Interviewer: What is the target, and where does the binder sit?

Designer: It is a DUF4232 domain-containing protein from Pseudonocardiaceae. A 64-residue minibinder lies against its strands and neighbouring loops. All structures and binding changes here are computed predictions, not measurements.

Interviewer: The target sequence is: MLRTTLGALALAGTALTVTACGAGAQAGQSALGAQSAAGADAARTASADTPRCGTGDLDARFGGVLDDGSGQLRIQLEYTNASDHECILRGAPGVDLVGPDDPVHGPTYSVPRVDDGDPGYLLTAGERGIAELTVLPDRSPEAWRPTELVTIPPGQEDPLHIPWSHDFGVLRQDGATHPGTYVHEFKPF

The starting binder is: MLSKEEFVERYYPVFKRMAEEGLANKVFDSRGKELKVNSKEDFEKYYEEFLSYYFYYLKEYEER

Co-folded model of the target and the binder:
């Protein structure tokens, strides 16, 4: 069993400390990578102790809607960190579209997530994260129209609620393998 | 931060190119109202929406 070997690897890191007393390691090498360093600063992640964003930290609302000519609509789901502390936003939110009882599918359309395993990012106080909700709209007179979107932040159980303010319905494809309605991982705004 | 005038000069050409490629057939505000953007003046008129909502899409397009 090599659990103590992890401690030995930390001792190998101590040798780097000795090398670091050479000013060159901190040196202008990193200064010449200022463009890289600037990008690294912008992408700076919190320590392992930084918590995930909790439902109580966040406000949720719709952002803009884009028709990109695909036959689907791209709808922004915005989380704002309304707390006074930073938190980690990682993954795709839970999204249910809730509306009238549909005879075939019922009142709740649980939207599947597309999750590429992105590492997440630090959401500082007042900053926004955007999850894109791709929707296959139904504009027929008989369309199923949500009355609200219920969203659960990644890693949380408590929901946020957004009234459905859009004037289009959503084609129900509950359980489809390749639906036209799905939600993406959060990206920084 | 860019001023309104600087933002419009910087990003209206991006939006126009995006729209010419068929990637912005319609844009809507957060309430579902269509924003008619047929000119630089229209883009400037909706500066708040482009700064608040569509900057994400403009950046995404440029990073292609």

How do they meet?

Designer: The binder's first strand forms backbone hydrogen bonds with target Val65 and Asp67, while its second helix lays tyrosines across the site.

Interviewer: Claim: the Asn25→Lys/Ser52→Asp/Tyr53→Ser mutant and the starting reference bind about equally. True or false?

Designer: False; the mutant is predicted to bind better and becomes the reference. In the second helix, Asp52 adds salt bridges with target Arg61 and Arg128, while Ser53 trades ring packing for a hydrogen bond to target Gly64's backbone. Lys25 keeps the strand pairing and reaches target Gly69. Charge matching plausibly helps, though no substitution is isolated.

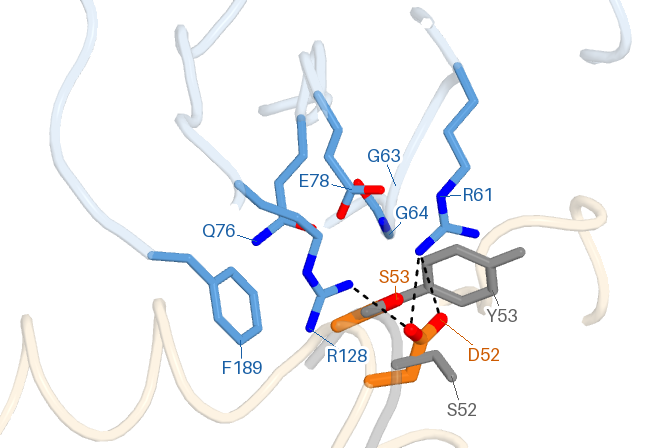
Tyr53→Ser/Ser52→Asp, with old side chains gray, new ones orange, and target residues including Arg61, Gly64 and Arg128 blue. Here and below, any dashes link polar atoms that lie close in one sampled model; some don't hold up in repeat predictions, and the text doesn't count them.

Interviewer: Does Lys26→Ile/Val27→Ser/Phe28→Asn reduce affinity?

Designer: Yes, predicted affinity falls sharply. In the reference, this strand pairs with target Val65 and Asp67. The mutant cannot be placed reliably, so blaming the lost phenylalanine packing is only a guess.

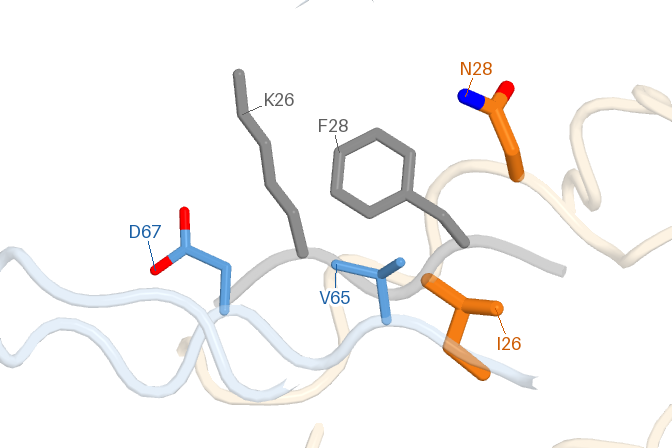
Phe28→Asn/Lys26→Ile near target Val65 and Asp67.

Interviewer: Is Lys26→Pro/Asp52→Gln an upgrade?

Designer: No, a large predicted downgrade, with no dependable pose. Proline lacks the backbone NH used in strand pairing and may disturb contact with target Asp67. Glutamine removes the charge facing the target arginines.

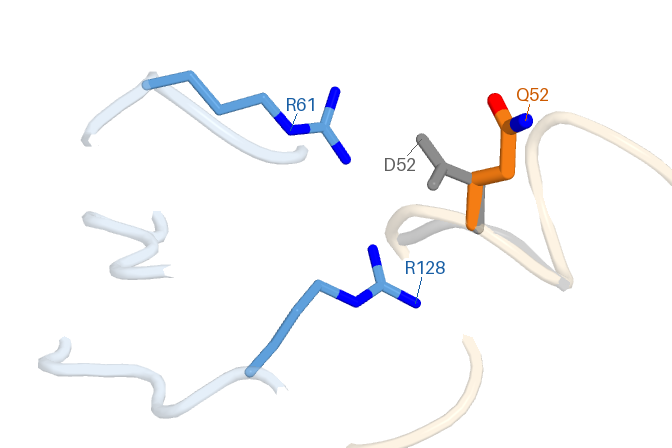
Asp52→Gln laid onto the earlier pose, near target Arg61 and Arg128.

Interviewer: Claim: Phe28→Tyr/Leu51→Ile/Phe55→Leu binds about as well as the reference. True or false?

Designer: False; it is predicted to bind worse. Tyr28 keeps its strand contacts and adds a hydrogen bond to target Arg139. In the helix, position 51 loses marginal contacts, and Leu55 gives up the packing against target Phe189, which may outweigh the new bond.

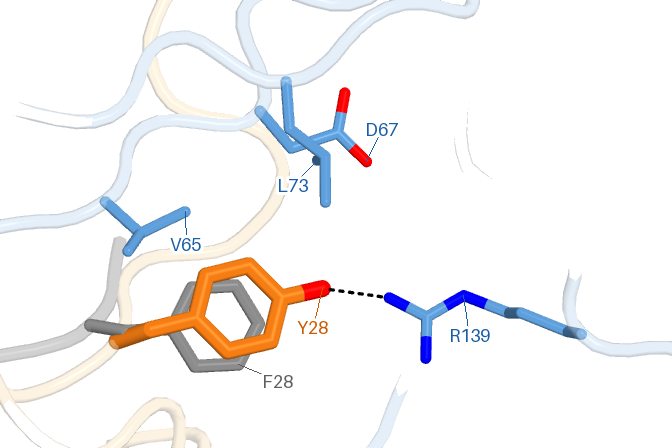
Phe28→Tyr near target Val65 and Arg139.

Interviewer: Does Leu23→Val/Asp29→Gly/Arg64→Lys reduce affinity?

Designer: Yes, modelled affinity drops steeply. These loop positions have little or no target contact before or after, so their own contacts don't explain it. Elsewhere, binder Met18, Lys25 and Ser53 lose interactions, possibly because the loops settle differently.

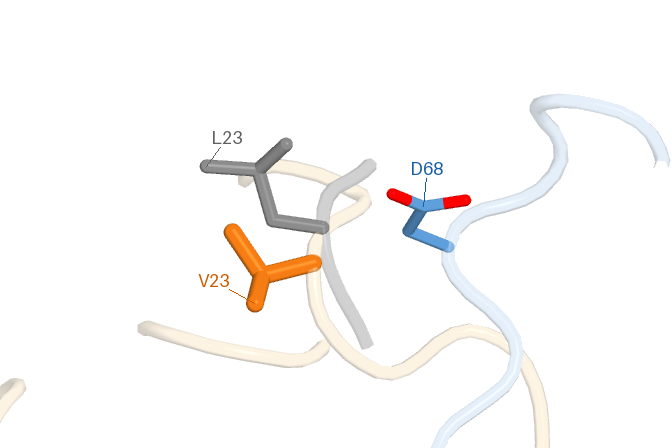
Leu23→Val beside target Asp68.

Interviewer: Is Leu23→Gln/Tyr54→Phe an upgrade?

Designer: Yes, a large predicted upgrade, and the new reference. Where leucine only grazes the target, Gln23 hydrogen-bonds from its loop to target Arg74. In the helix, Phe54 gives up a hydrogen bond to target Val65's backbone and packs across Gly64, Val65 and Leu66. An amide suits arginine and a plain ring suits that nonpolar patch, so either may contribute.

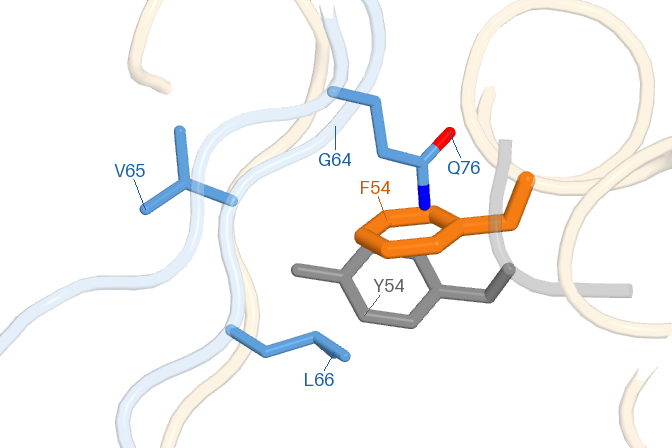
Tyr54→Phe near target Gly64, Val65 and Leu66.

Interviewer: Claim: Gln23→Ala/Ser30→Phe leaves binding about the same. True or false?

Designer: False; predicted binding is far worse. Alanine has no amide, and the bonds to target Arg74 vanish. Phe30, also in a loop, rests on target Gly63 as serine does, but the binder shifts, perhaps to accommodate the ring.

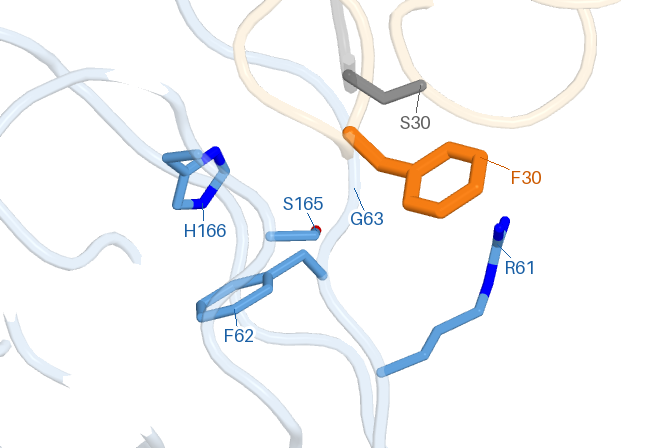
Ser30→Phe near target Arg61, Gly63 and Ser165.

Interviewer: Does Glu63→Arg reduce affinity?

Designer: No, predicted affinity increases, and this becomes the reference. At the second helix's end, glutamate has no lasting contact, whereas arginine lies against target Phe189. Binder Tyr56 also gains target Glu127, and binder Tyr57 gains target Ile130. This substitution earns the credit alone, perhaps because arginine suits an aromatic residue at the target's negatively charged chain end.

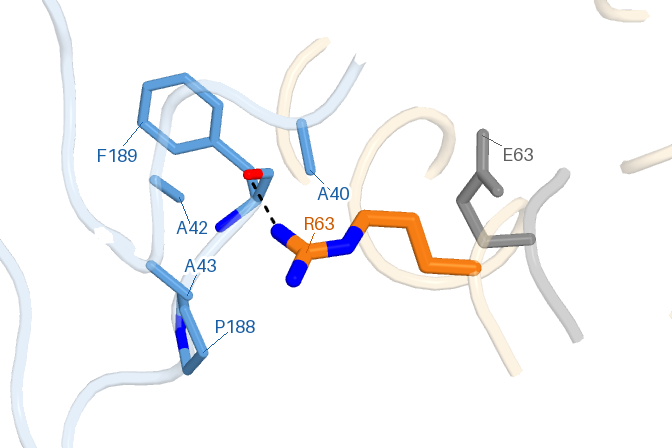
Glu63→Arg near target Pro188 and Phe189.

Interviewer: Is Lys26→Tyr/Tyr56→Phe an upgrade?

Designer: No, a large predicted downgrade. Tyr26 preserves the strand contacts with target Asp67, but Phe56 in the helix lacks the hydroxyl for bonding to target Glu127. The binder shifts, and its Gln23 loses target Arg74. That hydroxyl may help position the helix.

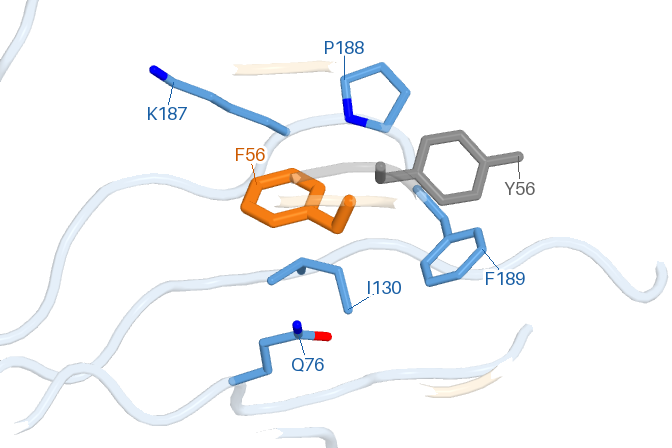
Tyr56→Phe near target Ile130, Lys187 and Phe189, with the old binder laid onto the new pose.

Interviewer: Claim: Ser30→Trp/Glu60→Phe and the reference bind about equally. True or false?

Designer: False; the mutant is expected to bind far worse. Trp30 replaces a hydrogen bond to target Arg61 with packing, and helix position 60 loses target Lys187 and Phe189. The pose moves, breaking the bonds to target Arg74. These bulky rings may fit poorly.

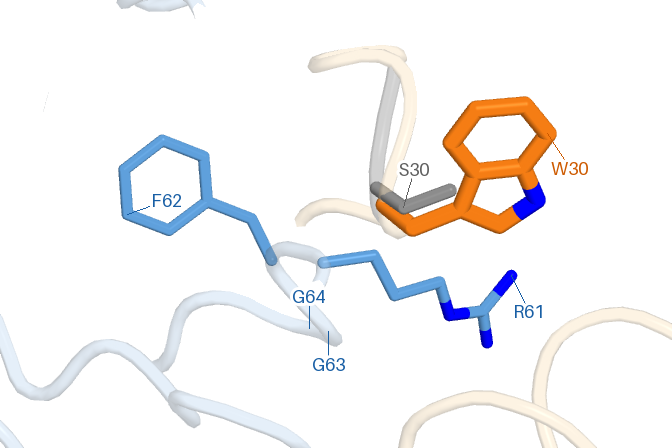
Ser30→Trp near target Arg61 and Gly63.

Interviewer: Does Lys25→Ser/Ser30→Tyr/Glu60→Asp reduce affinity?

Designer: Yes, computed affinity falls greatly, and no trustworthy pose emerges. Shorter side chains might lose target Asp68 and Gly69 at the strand, or Lys187 and Phe189 at the helix. Tyr30 might crowd its loop, but all this is conjecture.

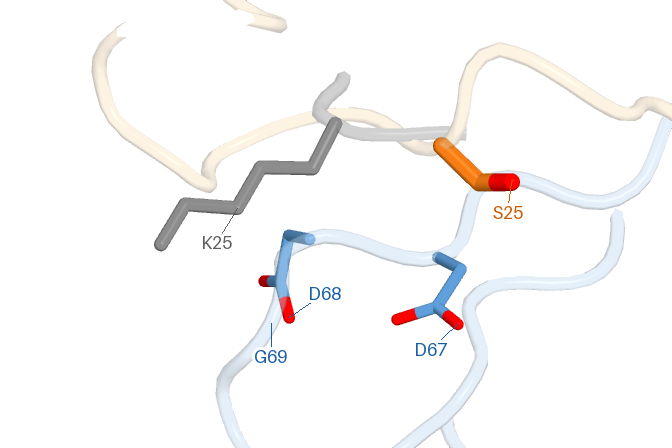
Lys25→Ser near target Asp67, Asp68 and Gly69.

Interviewer: Is Met18→Gln/Asp52→Gly/Arg63→Lys an upgrade?

Designer: No, a severe predicted downgrade. Gln18, in the first helix, loses a faint contact with target Leu66. Gly52 loses the salt bridge to target Arg61, and Lys63 leaves target Phe189. The binder shifts and its strand partly unpairs. Glycine may also loosen the second helix.

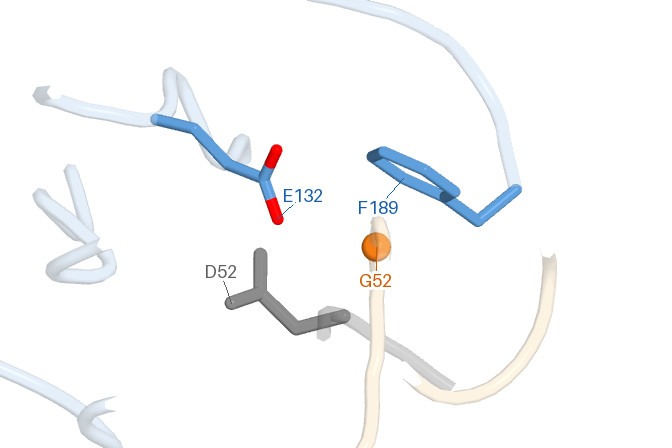
Asp52→Gly near target Glu132 and Phe189, with the old binder laid onto the new pose.

Interviewer: Claim: Phe28→Leu/Asp52→Glu/Glu60→Lys roughly matches the reference. True or false?

Designer: False; modelled binding is far worse. Leu28 keeps its strand contacts, and Glu52 still bridges to target Arg61. Lys60 leaves target Lys187 and Phe189 to pair with Glu132, close to the like-charged Arg74. Repulsion could contribute, as the pose shifts and binder Gln23 loses that arginine.

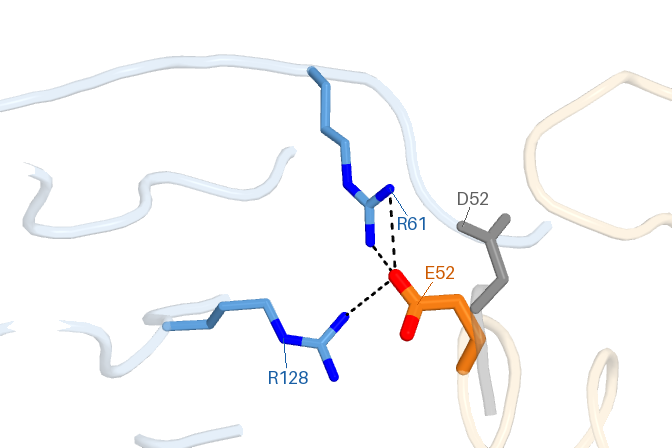
Asp52→Glu near target Arg61 and Arg128.

Interviewer: Does Asp52→Ala/Phe54→Trp reduce affinity?

Designer: Yes, predicted affinity drops sharply. Alanine cannot form the salt bridge to target Arg61. Trp54 keeps target Leu66 but loses Gly64 and Val65, suggesting an oversized ring. The bonds to target Arg74 disappear too.

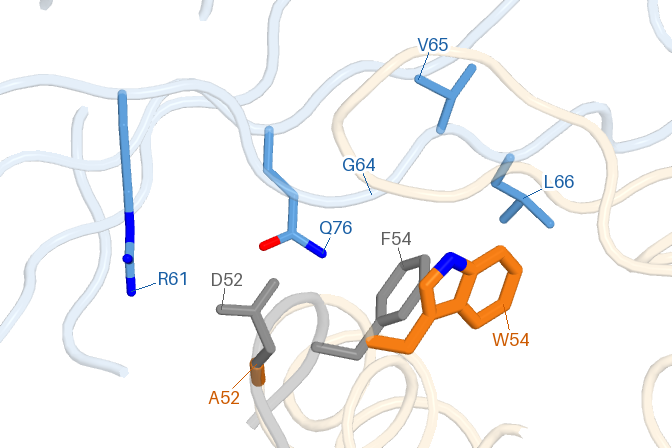
Phe54→Trp/Asp52→Ala near target Arg61, Gly64, Val65 and Leu66.

Interviewer: Is Asp52→Gly/Lys59→Ile an upgrade?

Designer: No, a large predicted downgrade, in a different pose. Gly52 loses the bonds to target Arg61 and Arg128, and Ile59 loses lysine's packing against target Phe189. Together, these losses may leave the helix poorly anchored.

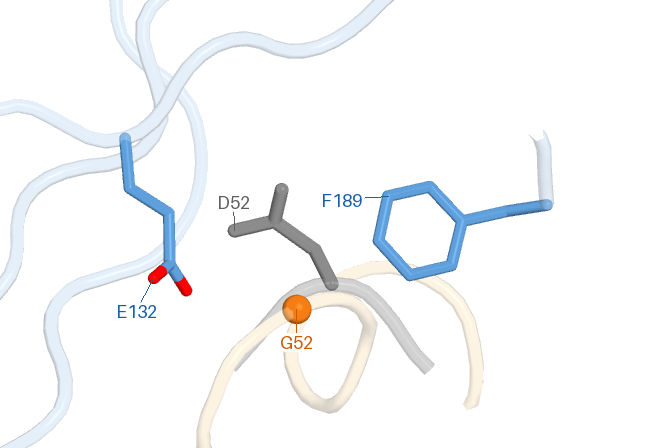
Asp52→Gly beside target Glu132 and Phe189, with the old binder overlaid on the new pose.

Interviewer: Which design comes out best?

Designer: The one carrying Leu23→Gln/Asn25→Lys/Ser52→Asp/Tyr53→Ser/Tyr54→Phe/Glu63→Arg. It has a confidently modelled interface and is predicted to bind far better than the start.

Its sequence is: MLSKEEFVERYYPVFKRMAEEGQAKKVFDSRGKELKVNSKEDFEKYYEEFLDSFFYYLKEYERR

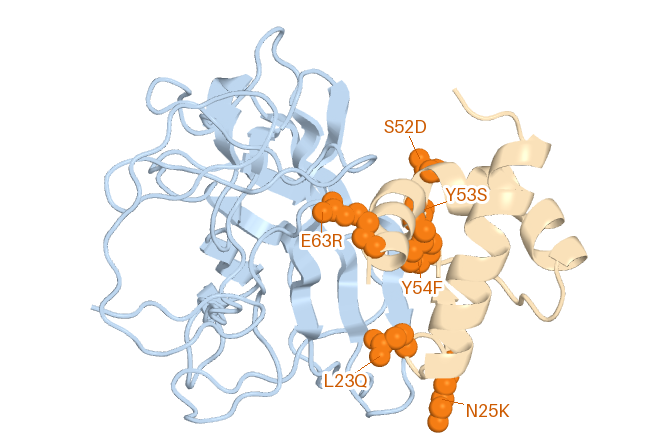
The final complex, with the target pale blue, the binder pale orange, and side chains that differ from the start as orange spheres.

Interviewer: What does this target want from a binder?

Designer: The predictions favor a strand, with Lys25, Lys26 and Phe28, paired to target Val65 and Asp67. They favor an amide at binder position 23 for target Arg74, and aspartate at 52 for target Arg61 and Arg128. Along the helix, they favor a small Ser53, Phe54 over target Gly64 to Leu66, Tyr56 bonding to target Glu127, and Tyr57 against target Leu66 and Ile130. The binder's long, charged Lys59, Glu60 and Arg63 gather around target Phe189.

They disfavor mutants with proline in the strand, bulky rings at binder position 30, an uncharged replacement for Asp52, tryptophan at 54 or lysine at 60. Only Arg63 is isolated, so the other preferences are inferred from contacts and combined substitutions.